# Mutating a minibinder against a Vibrio deacylase

The target is the Cys-tRNA(Pro)/Cys-tRNA(Cys) deacylase from Vibrio.

Target sequence: MSMSVLFDVETFLVKSGIPFEAISFKVERGDGLLRINDGSIDPHTVYKTLALTGSSTGPLIAVVPLDTRLSYKKLAKVSGNRTVGLIPEDRLEETTGYIHGTNNPLGIWFTKQYPIFIDQQSIEPKRIYVSSGHLGRGVKIDIIHLTDLVDAKLYDLVE

Starting binder sequence: MSEEQKEKLEKVKERLEKLNEKLSKRERKKVKKLIKALEKLIEVAKKNGKNSKEIKKLAEEYERMLDKVDLSPKMRAILIMFLYMIKMALA

Co-folded model of the target and the binder:
């Protein structure tokens, strides 16, 4: 049984009284990438959640804009690892509790408490979309609330 | 209860102690009973194992107490998180 079934992001945010906007979006699967086909959403406010393993720390999480590329070198440096590498898709659910396309910082933090690193560009929009743990569902949340909840700091993480 | 479950509960207890140390006197007064309820829930879980009727009753009582206290959204979220961490340790 997936641990993500025991925790629901939207229910948690409602119960907490933390302001958020829930959204459903159409997901297209091209070349293994998720794409948003909704012109009303600024793509720079949509963040992907990547699961990695570090040579010294084991599993860790990077949250970066969907339209960017994670810098493995920058992540390794700020996380105190010599090297970092993506966790293979076929091991994601075992590692994070979520299937491909549904990784999210809130659910992973509450169930696994892996270290989470968020890209500093998130300051500019102030609110970002992340997956709610369900394919095609996201939540828009203030970055100040997100960083406090998942014990994260902001870093320069992108190429 | 497995050694892994005991270790997870000890980590939750340590996080709860760190939270209590960071609270202001005003905040600490507001959440004192909630912290004690979480501590009792952790101790009962360590002693009796999972899924006892006592654990279910204590968790429900904690949720009722949480609903009654006037808390900022951030503090409410943190206190909900502790209940989830205990539940996940017992799963």
């Amino acid at each position: 049984m997936s641990m993500s079934v025991l925790f629901d992001v939207e229910t948690f945010l409602v119960k907490s009284g933390i302001p958020f906007e829930a959204i459903s979006f159409k997901v297209e699967r091209g070349d293994g990438l998720l794409r948003i086909n909704d012109g009303s959403i600024d793509p720079h406010t949509v963040y992907k959640t990547l699961a990695l393993t570090g040579s010294s720390t084991g599993p860790l999480i990077a949250v970066v804009p969907l339209d960017t590329r994670l810098s493995y070198k920058k992540l390794a440096k700020v996380s105190g690892n010599r090297t970092v590498g993506l966790i293979p898709e076929d091991r994601l659910e075992e590692t994070t509790g979520y299937i491909h396309g549904t990784n999210n910082p809130l659910g992973i933090w509450f169930t696994k408490q892996y270290p989470i690193f968020i890209d500093q560009q998130s300051i500019e929009p102030k609110r970002i979309y992340v997956s709610s743990g369900h394919l095609g569902r996201g939540v828009k949340i203030d970055i100040i609330h997100l960083t406090d909840l998942v014990d994260a700091k902001l870093y320069d993480l992108v190429e | 209860m497995s050694e892994e479950q005991k270790e997870k509960l000890e980590k939750v207890k340590e996080r709860l102690e760190k939270l209590n140390e960071k609270l202001s006197k005003r905040e600490r007064k507001k959440v004192k009973k909630l912290i004690k309820a979480l501590e009792k829930l952790i101790e009962v879980a360590k002693k009796n194992g999972k899924n006892s009727k006592e654990i279910k009753k204590l968790a429900e009582e904690y949720e009722r107490m949480l609903d009654k206290v006037d808390l900022s959204p951030k503090m409410r979220a943190i206190l909900i998180m502790f209940l989830y961490m205990i539940k996940m340790a017992l799963a």

All structures and binding outcomes here are computed predictions, with no affinity measurements behind them.

## Round 1: K8Q + M88L

What do glutamine in binder helix 1 and leucine in helix 4 do?

Prediction: binding is stronger. K8 has no lasting contact, whereas Q8 hydrogen-bonds to target Q113 and the K112 backbone. L88 keeps methionine's contacts with target L6 and T111 and trades M3 for F7 and F110. Binder Y84 and M85 also gain packing on F110. Either mutation could be responsible, and both enter the parent sequence, the best design so far.

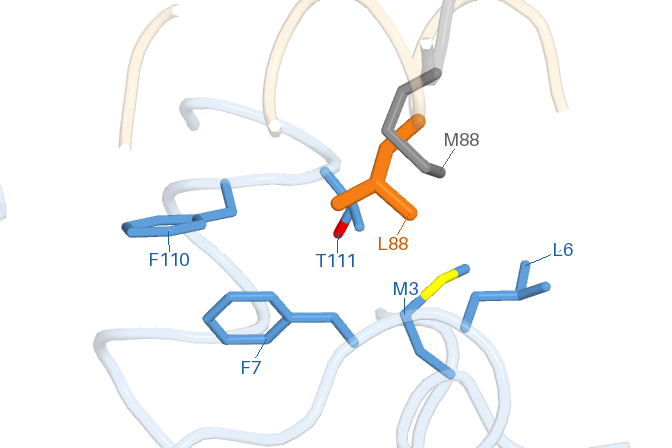
M88L beside target M3, L6, F7, F110 and T111, with the old side chain gray, the new one orange and target residues blue. Throughout, dashed lines are the polar contacts of just the one model drawn; the discussion ignores those that don't recur across predictions.

## Round 2: E4M + P73N

How do methionine in helix 1 and asparagine in helix 4 fare?

Prediction: the pair impairs binding. N73 adds a hydrogen bond to the backbone of target G17, but uncharged M4 gives up the salt bridge to target K112. Binder R15 also loses its salt bridge to D151, and Q8 its bond to Q113. These losses may outweigh the gain.

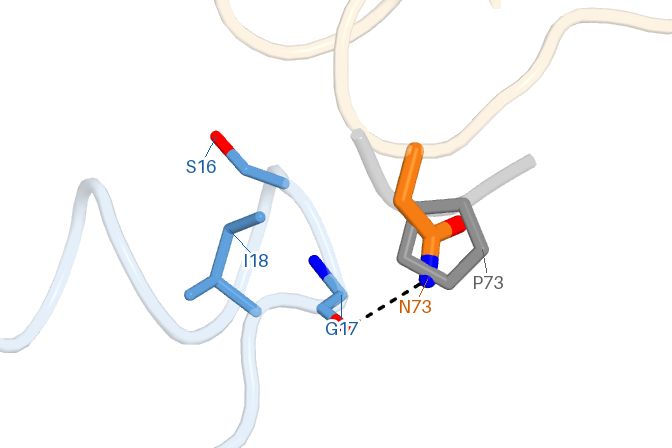
P73N near target S16, G17 and I18.

## Round 3: V12H + R76D

What follows from histidine in helix 1 and aspartate in helix 4?

Prediction: binding is much weaker. In the parent sequence, binder V12 grazes target Q113 and R76 rests against S16. The mutant cannot be placed reliably, so its contacts are unknown. Aspartate shortens the side chain and reverses its charge, but histidine may share the blame.

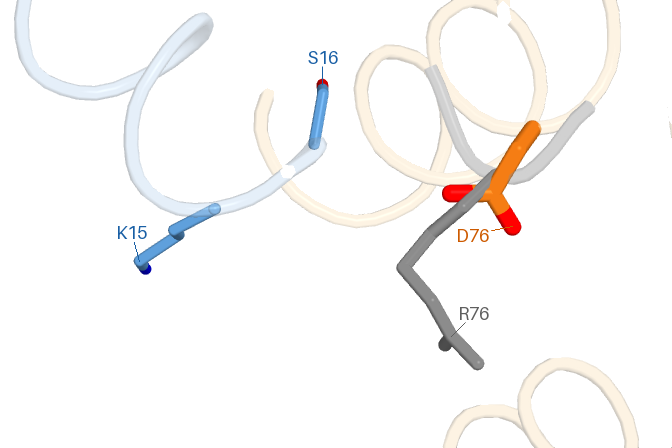
R76D near target K15 and S16.

## Round 4: A77F + I80M

How does helix 4 take to phenylalanine and methionine?

Prediction: these mutations impair binding, and the binder's position becomes uncertain. A77 sits against target F12 and I18, and I80 against F12, K15 and S16. Where a methyl group already reaches the target, a ring may not fit.

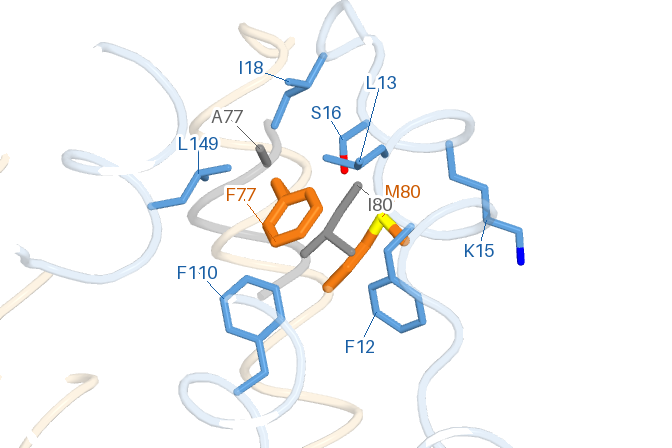
A77F + I80M among target F12, K15, S16 and I18.

## Round 5: E4Y + R76E

What about tyrosine in helix 1 and glutamate in helix 4?

Prediction: binding weakens sharply, with no trustworthy model of the complex. Tyrosine cannot reproduce the salt bridge from binder E4 to target K112, and an acid again replaces the arginine beside S16. Either could matter.

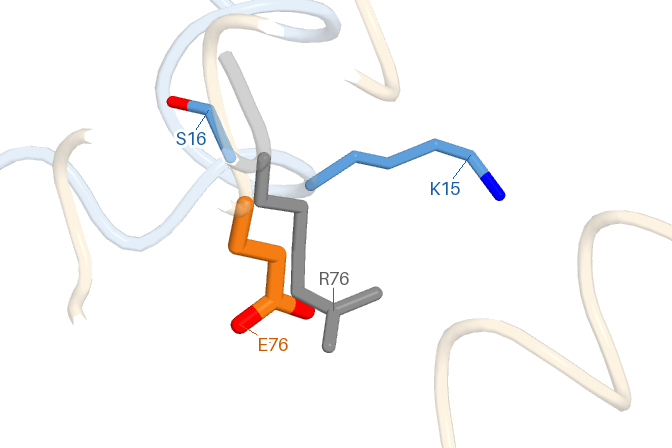
R76E beside target K15 and S16.

## Round 6: A77Y + M81L

What happens with tyrosine and leucine one turn apart on helix 4?

Prediction: binding is far weaker, and no clear arrangement emerges. Tyrosine replaces the alanine against target F12 and I18, while branched leucine replaces the flexible methionine on F110. Both aromatic substitutions at 77 accompany losses, which suggests tight space, though neither is tested alone.

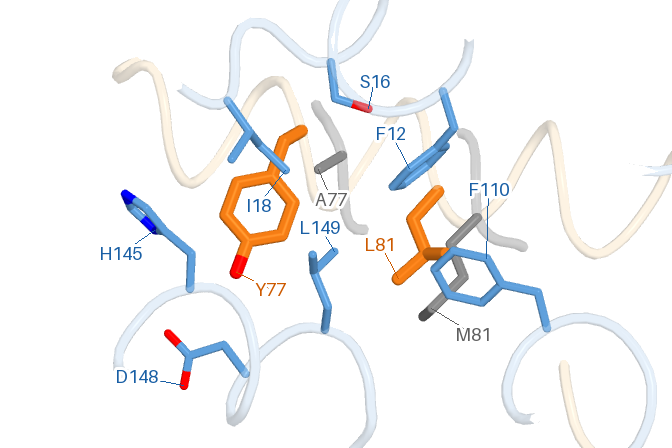
A77Y + M81L near target F12, I18 and F110.

## Round 7: R76E + L88F

Does glutamate at 76 behave differently alongside phenylalanine at 88?

Prediction: binding is again greatly impaired, with the docking unresolved. L88 nestles among target L6, F7, F110 and T111, where a rigid ring might be awkward. Yet every acidic replacement of R76 has fared badly, so the loss cannot be pinned on F88.

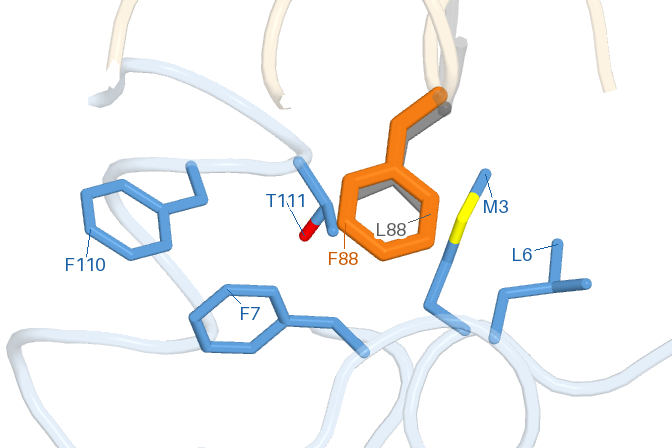
L88F among target M3, L6, F7, F110 and T111.

## Round 8: I80Y + M85F

What is the effect of aromatic rings at 80 and 85 in helix 4?

Prediction: binding is weaker. I80 lies on target F12, K15 and S16, and M85 on W109, F110 and Q113. Larger rings could disturb this packing, but the mutant's placement is too doubtful to tell.

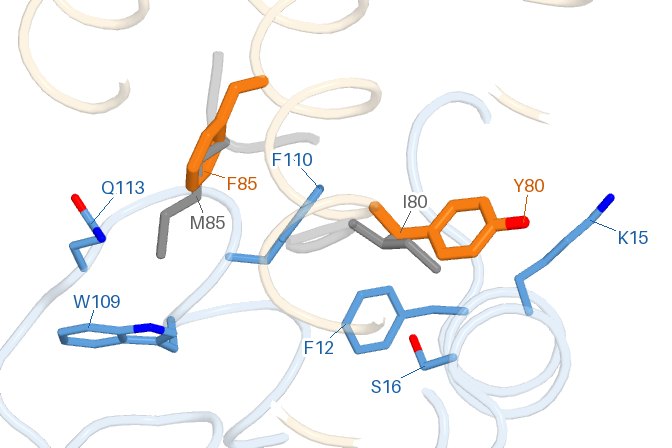
I80Y + M85F near target F12, K15, S16, W109, F110 and Q113.

## Round 9: P73T + M85W

How do threonine and tryptophan work out in helix 4?

Prediction: binding is essentially unchanged. Position 73 moves its contact from target G17 to I18. W85 packs against F110 and hydrogen-bonds to its backbone, but loses methionine's contacts with W109 and Q113, and the salt bridge from binder R15 to D151 disappears. Position 85 can apparently hold a large ring, with gains and losses perhaps cancelling. The parent sequence stays.

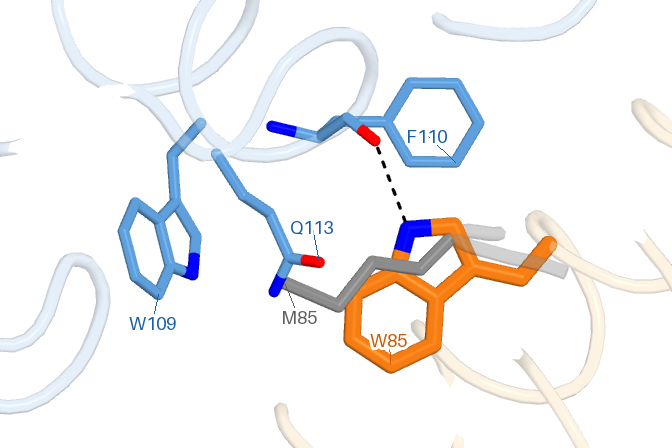
M85W beside target W109, F110 and Q113.

## Round 10: M81A + Y84M

What comes of alanine and methionine in the middle of helix 4?

Prediction: binding is much stronger. M81 touches only target F110, yet the smaller A81 meets F7, F12 and F110. M84 keeps tyrosine's contacts with F7 and F12 and exchanges F110 for D8.

The binder shifts, plausibly because less bulk lets the helix settle against the target's phenylalanines. Binder R15 and K74 gain hydrogen bonds to the backbones of F110 and D148, respectively, while the Q8 bond to Q113 and the R15 salt bridge to D151 go. The mutations share the credit, and both join the parent sequence.

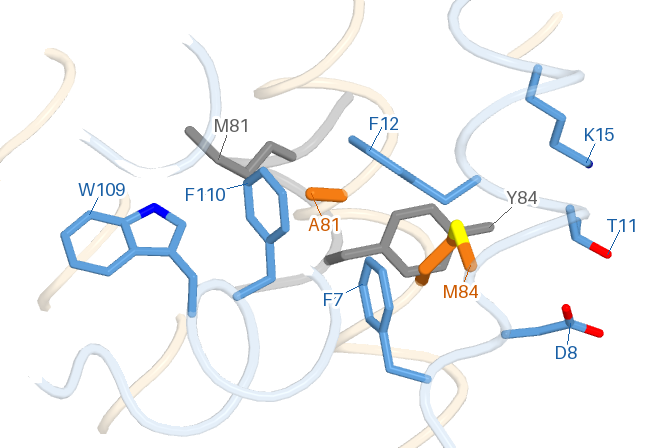
M81A + Y84M against target F7, D8, F12 and F110.

## Round 11: R76M + I80L

How does helix 4 respond to methionine at 76 and leucine at 80?

Prediction: binding is severely impaired. R76 only brushes target K15 and S16, and M76 makes no persistent contact. L80 touches K15 and S16 just as isoleucine does, while binder K74 loses a salt bridge to D151. These modest changes do not readily explain so large a drop.

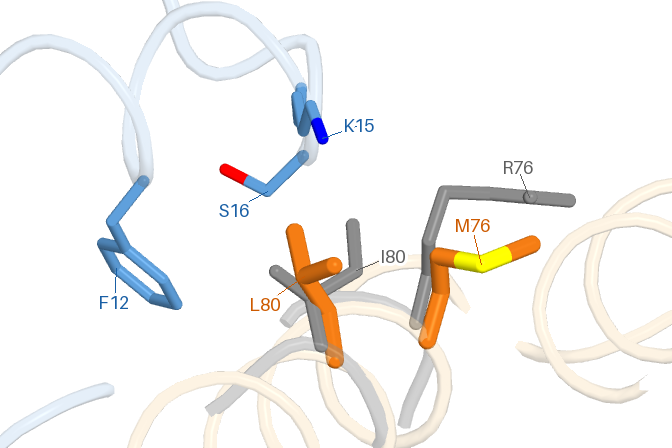
R76M + I80L near target F12, K15 and S16.

## Round 12: R15H + A81W

What do histidine in helix 1 and tryptophan in helix 4 bring?

Prediction: much weaker binding, without a dependable binding geometry. Tryptophan probably crowds the spot where A81 meets target F7, F12 and F110. Histidine may also be too short to keep binder R15's hydrogen bond to the F110 backbone.

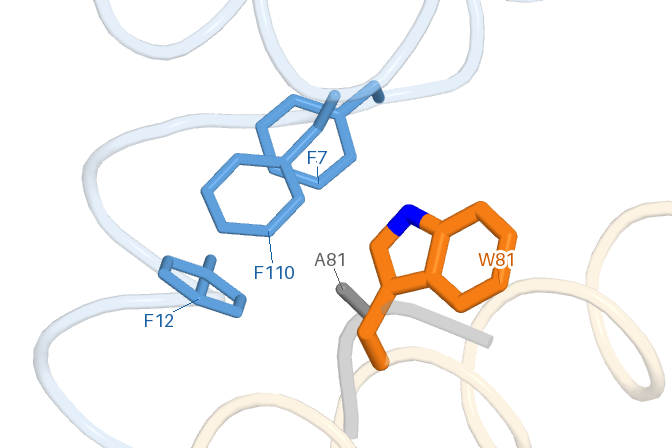
A81W among target F7, F12 and F110.

## Round 13: M85L + L88M

What if methionine and leucine trade places in helix 4?

Prediction: the swap improves binding. M85 has only a glancing contact with target F110, whereas L85 packs against T111. M88 retains leucine's contacts with V5 and L6 and adds F7 and T111, although binder K74 loses a salt bridge to D148. Restoring the original methionine may suit the shifted helix, so the preferred side chain could depend on its neighbours. Both mutations are carried forward.

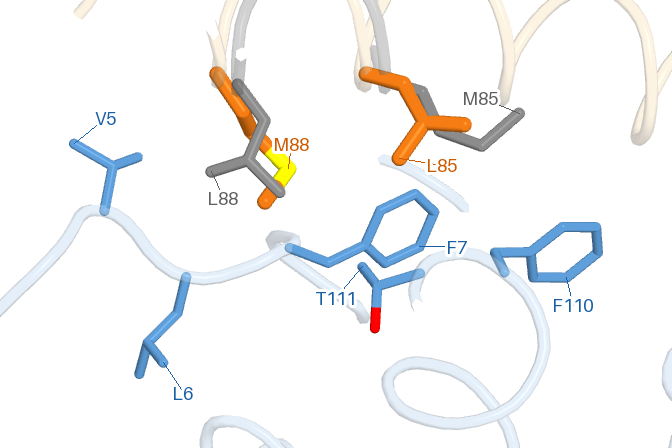
M85L + L88M beside target V5, L6, F7, F110 and T111.

## Round 14: K53E + L90I

Do glutamate in helix 3 and isoleucine in helix 4 make a difference?

Prediction: binding stays about the same. Neither position engages the target consistently before or after, which probably explains the indifference, although binder R76 gains a hydrogen bond to the backbone of target K15. Neither mutation is kept.

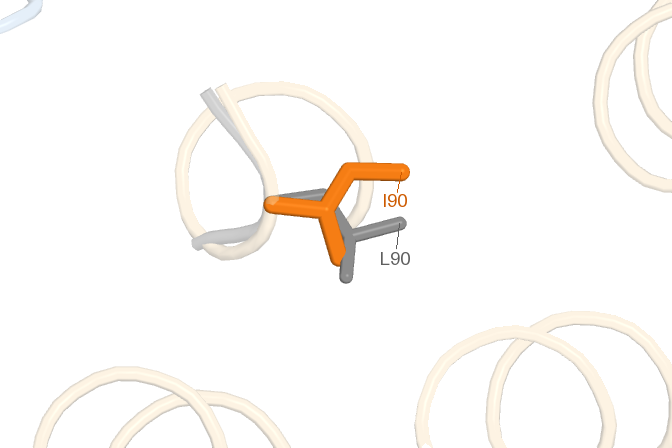
L90I, with no target residue close enough to be drawn.

## Round 15: Q8K + E63K

What is the result of adding lysines to helices 1 and 3?

Prediction: binding is weaker. Binder E63 forms a salt bridge with target K15, and K63 puts a positive charge beside that lysine instead. Position 8 now has no stable contact with either side chain, making repulsion at 63 the likelier cause.

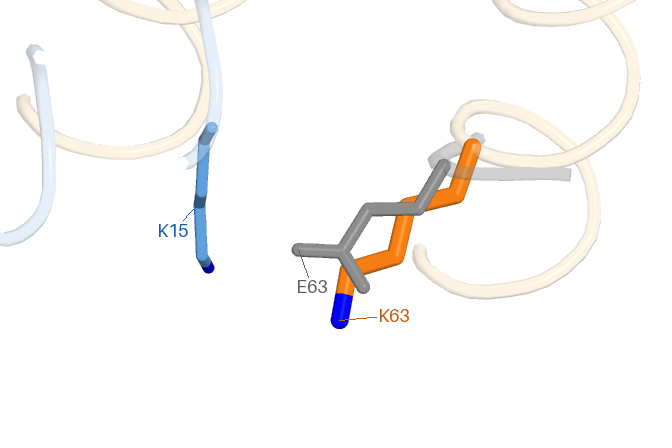
E63K next to target K15.

## Round 16: A81Y + A91I

How do tyrosine in helix 4 and isoleucine at the binder's C-terminus perform?

Prediction: they impair binding heavily, leaving the complex poorly defined. A81 fits against target F7, F12 and F110, and A91 touches V5. As with tryptophan, a ring at 81 probably lacks room, though I91 may contribute.

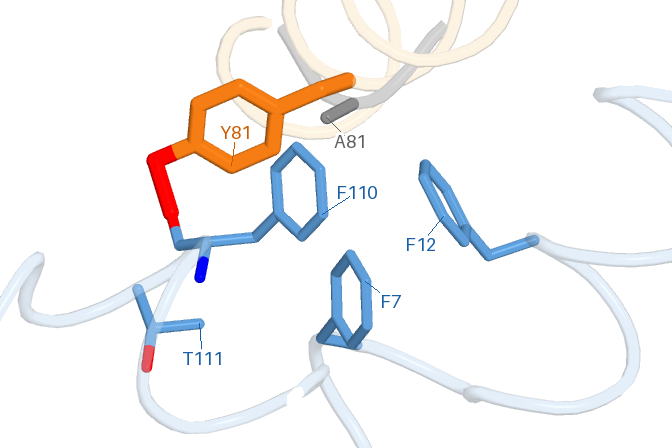
A81Y among target F7, F12, F110 and T111.

## The best design and what this target wants

The best design comes from round 13 and carries K8Q + M81A + Y84M + M85L relative to the start. Its predicted binding is much stronger, and its interface is modelled with confidence.

Final binder sequence: MSEEQKEQLEKVKERLEKLNEKLSKRERKKVKKLIKALEKLIEVAKKNGKNSKEIKKLAEEYERMLDKVDLSPKMRAILIAFLMLIKMALA

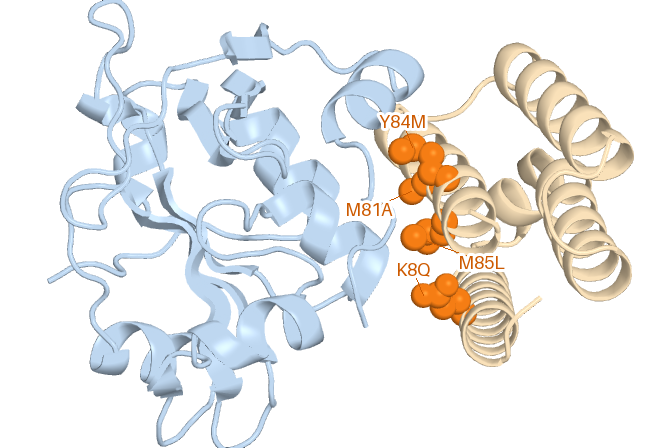
The final complex, with the target pale blue, the binder pale orange and side chains that differ from the start as orange spheres.

The predictions favor a closely fitting, nonpolar face on binder helix 4. Alanine suits positions 77 and 81, facing the patch formed by target F7, F12 and F110. Around them, medium-sized side chains fill in: I80 on target K15 and S16, M84 on F7, D8 and F12, L85 on T111, and M88 on V5, L6, F7 and T111. A91 caps the patch at V5.

At the edges, the predictions favor long polar side chains. Binder R15 hydrogen-bonds to the F110 backbone, E63 pairs with target K15, and K74 pairs with D151. R76 also seems worth keeping despite its light contact, since every design replacing it has much weaker predicted binding.

The models argue against aromatic rings at 77 and 81, a positive charge at 63, and substitutes for I80. Because the mutations come in pairs, each of these preferences remains an inference.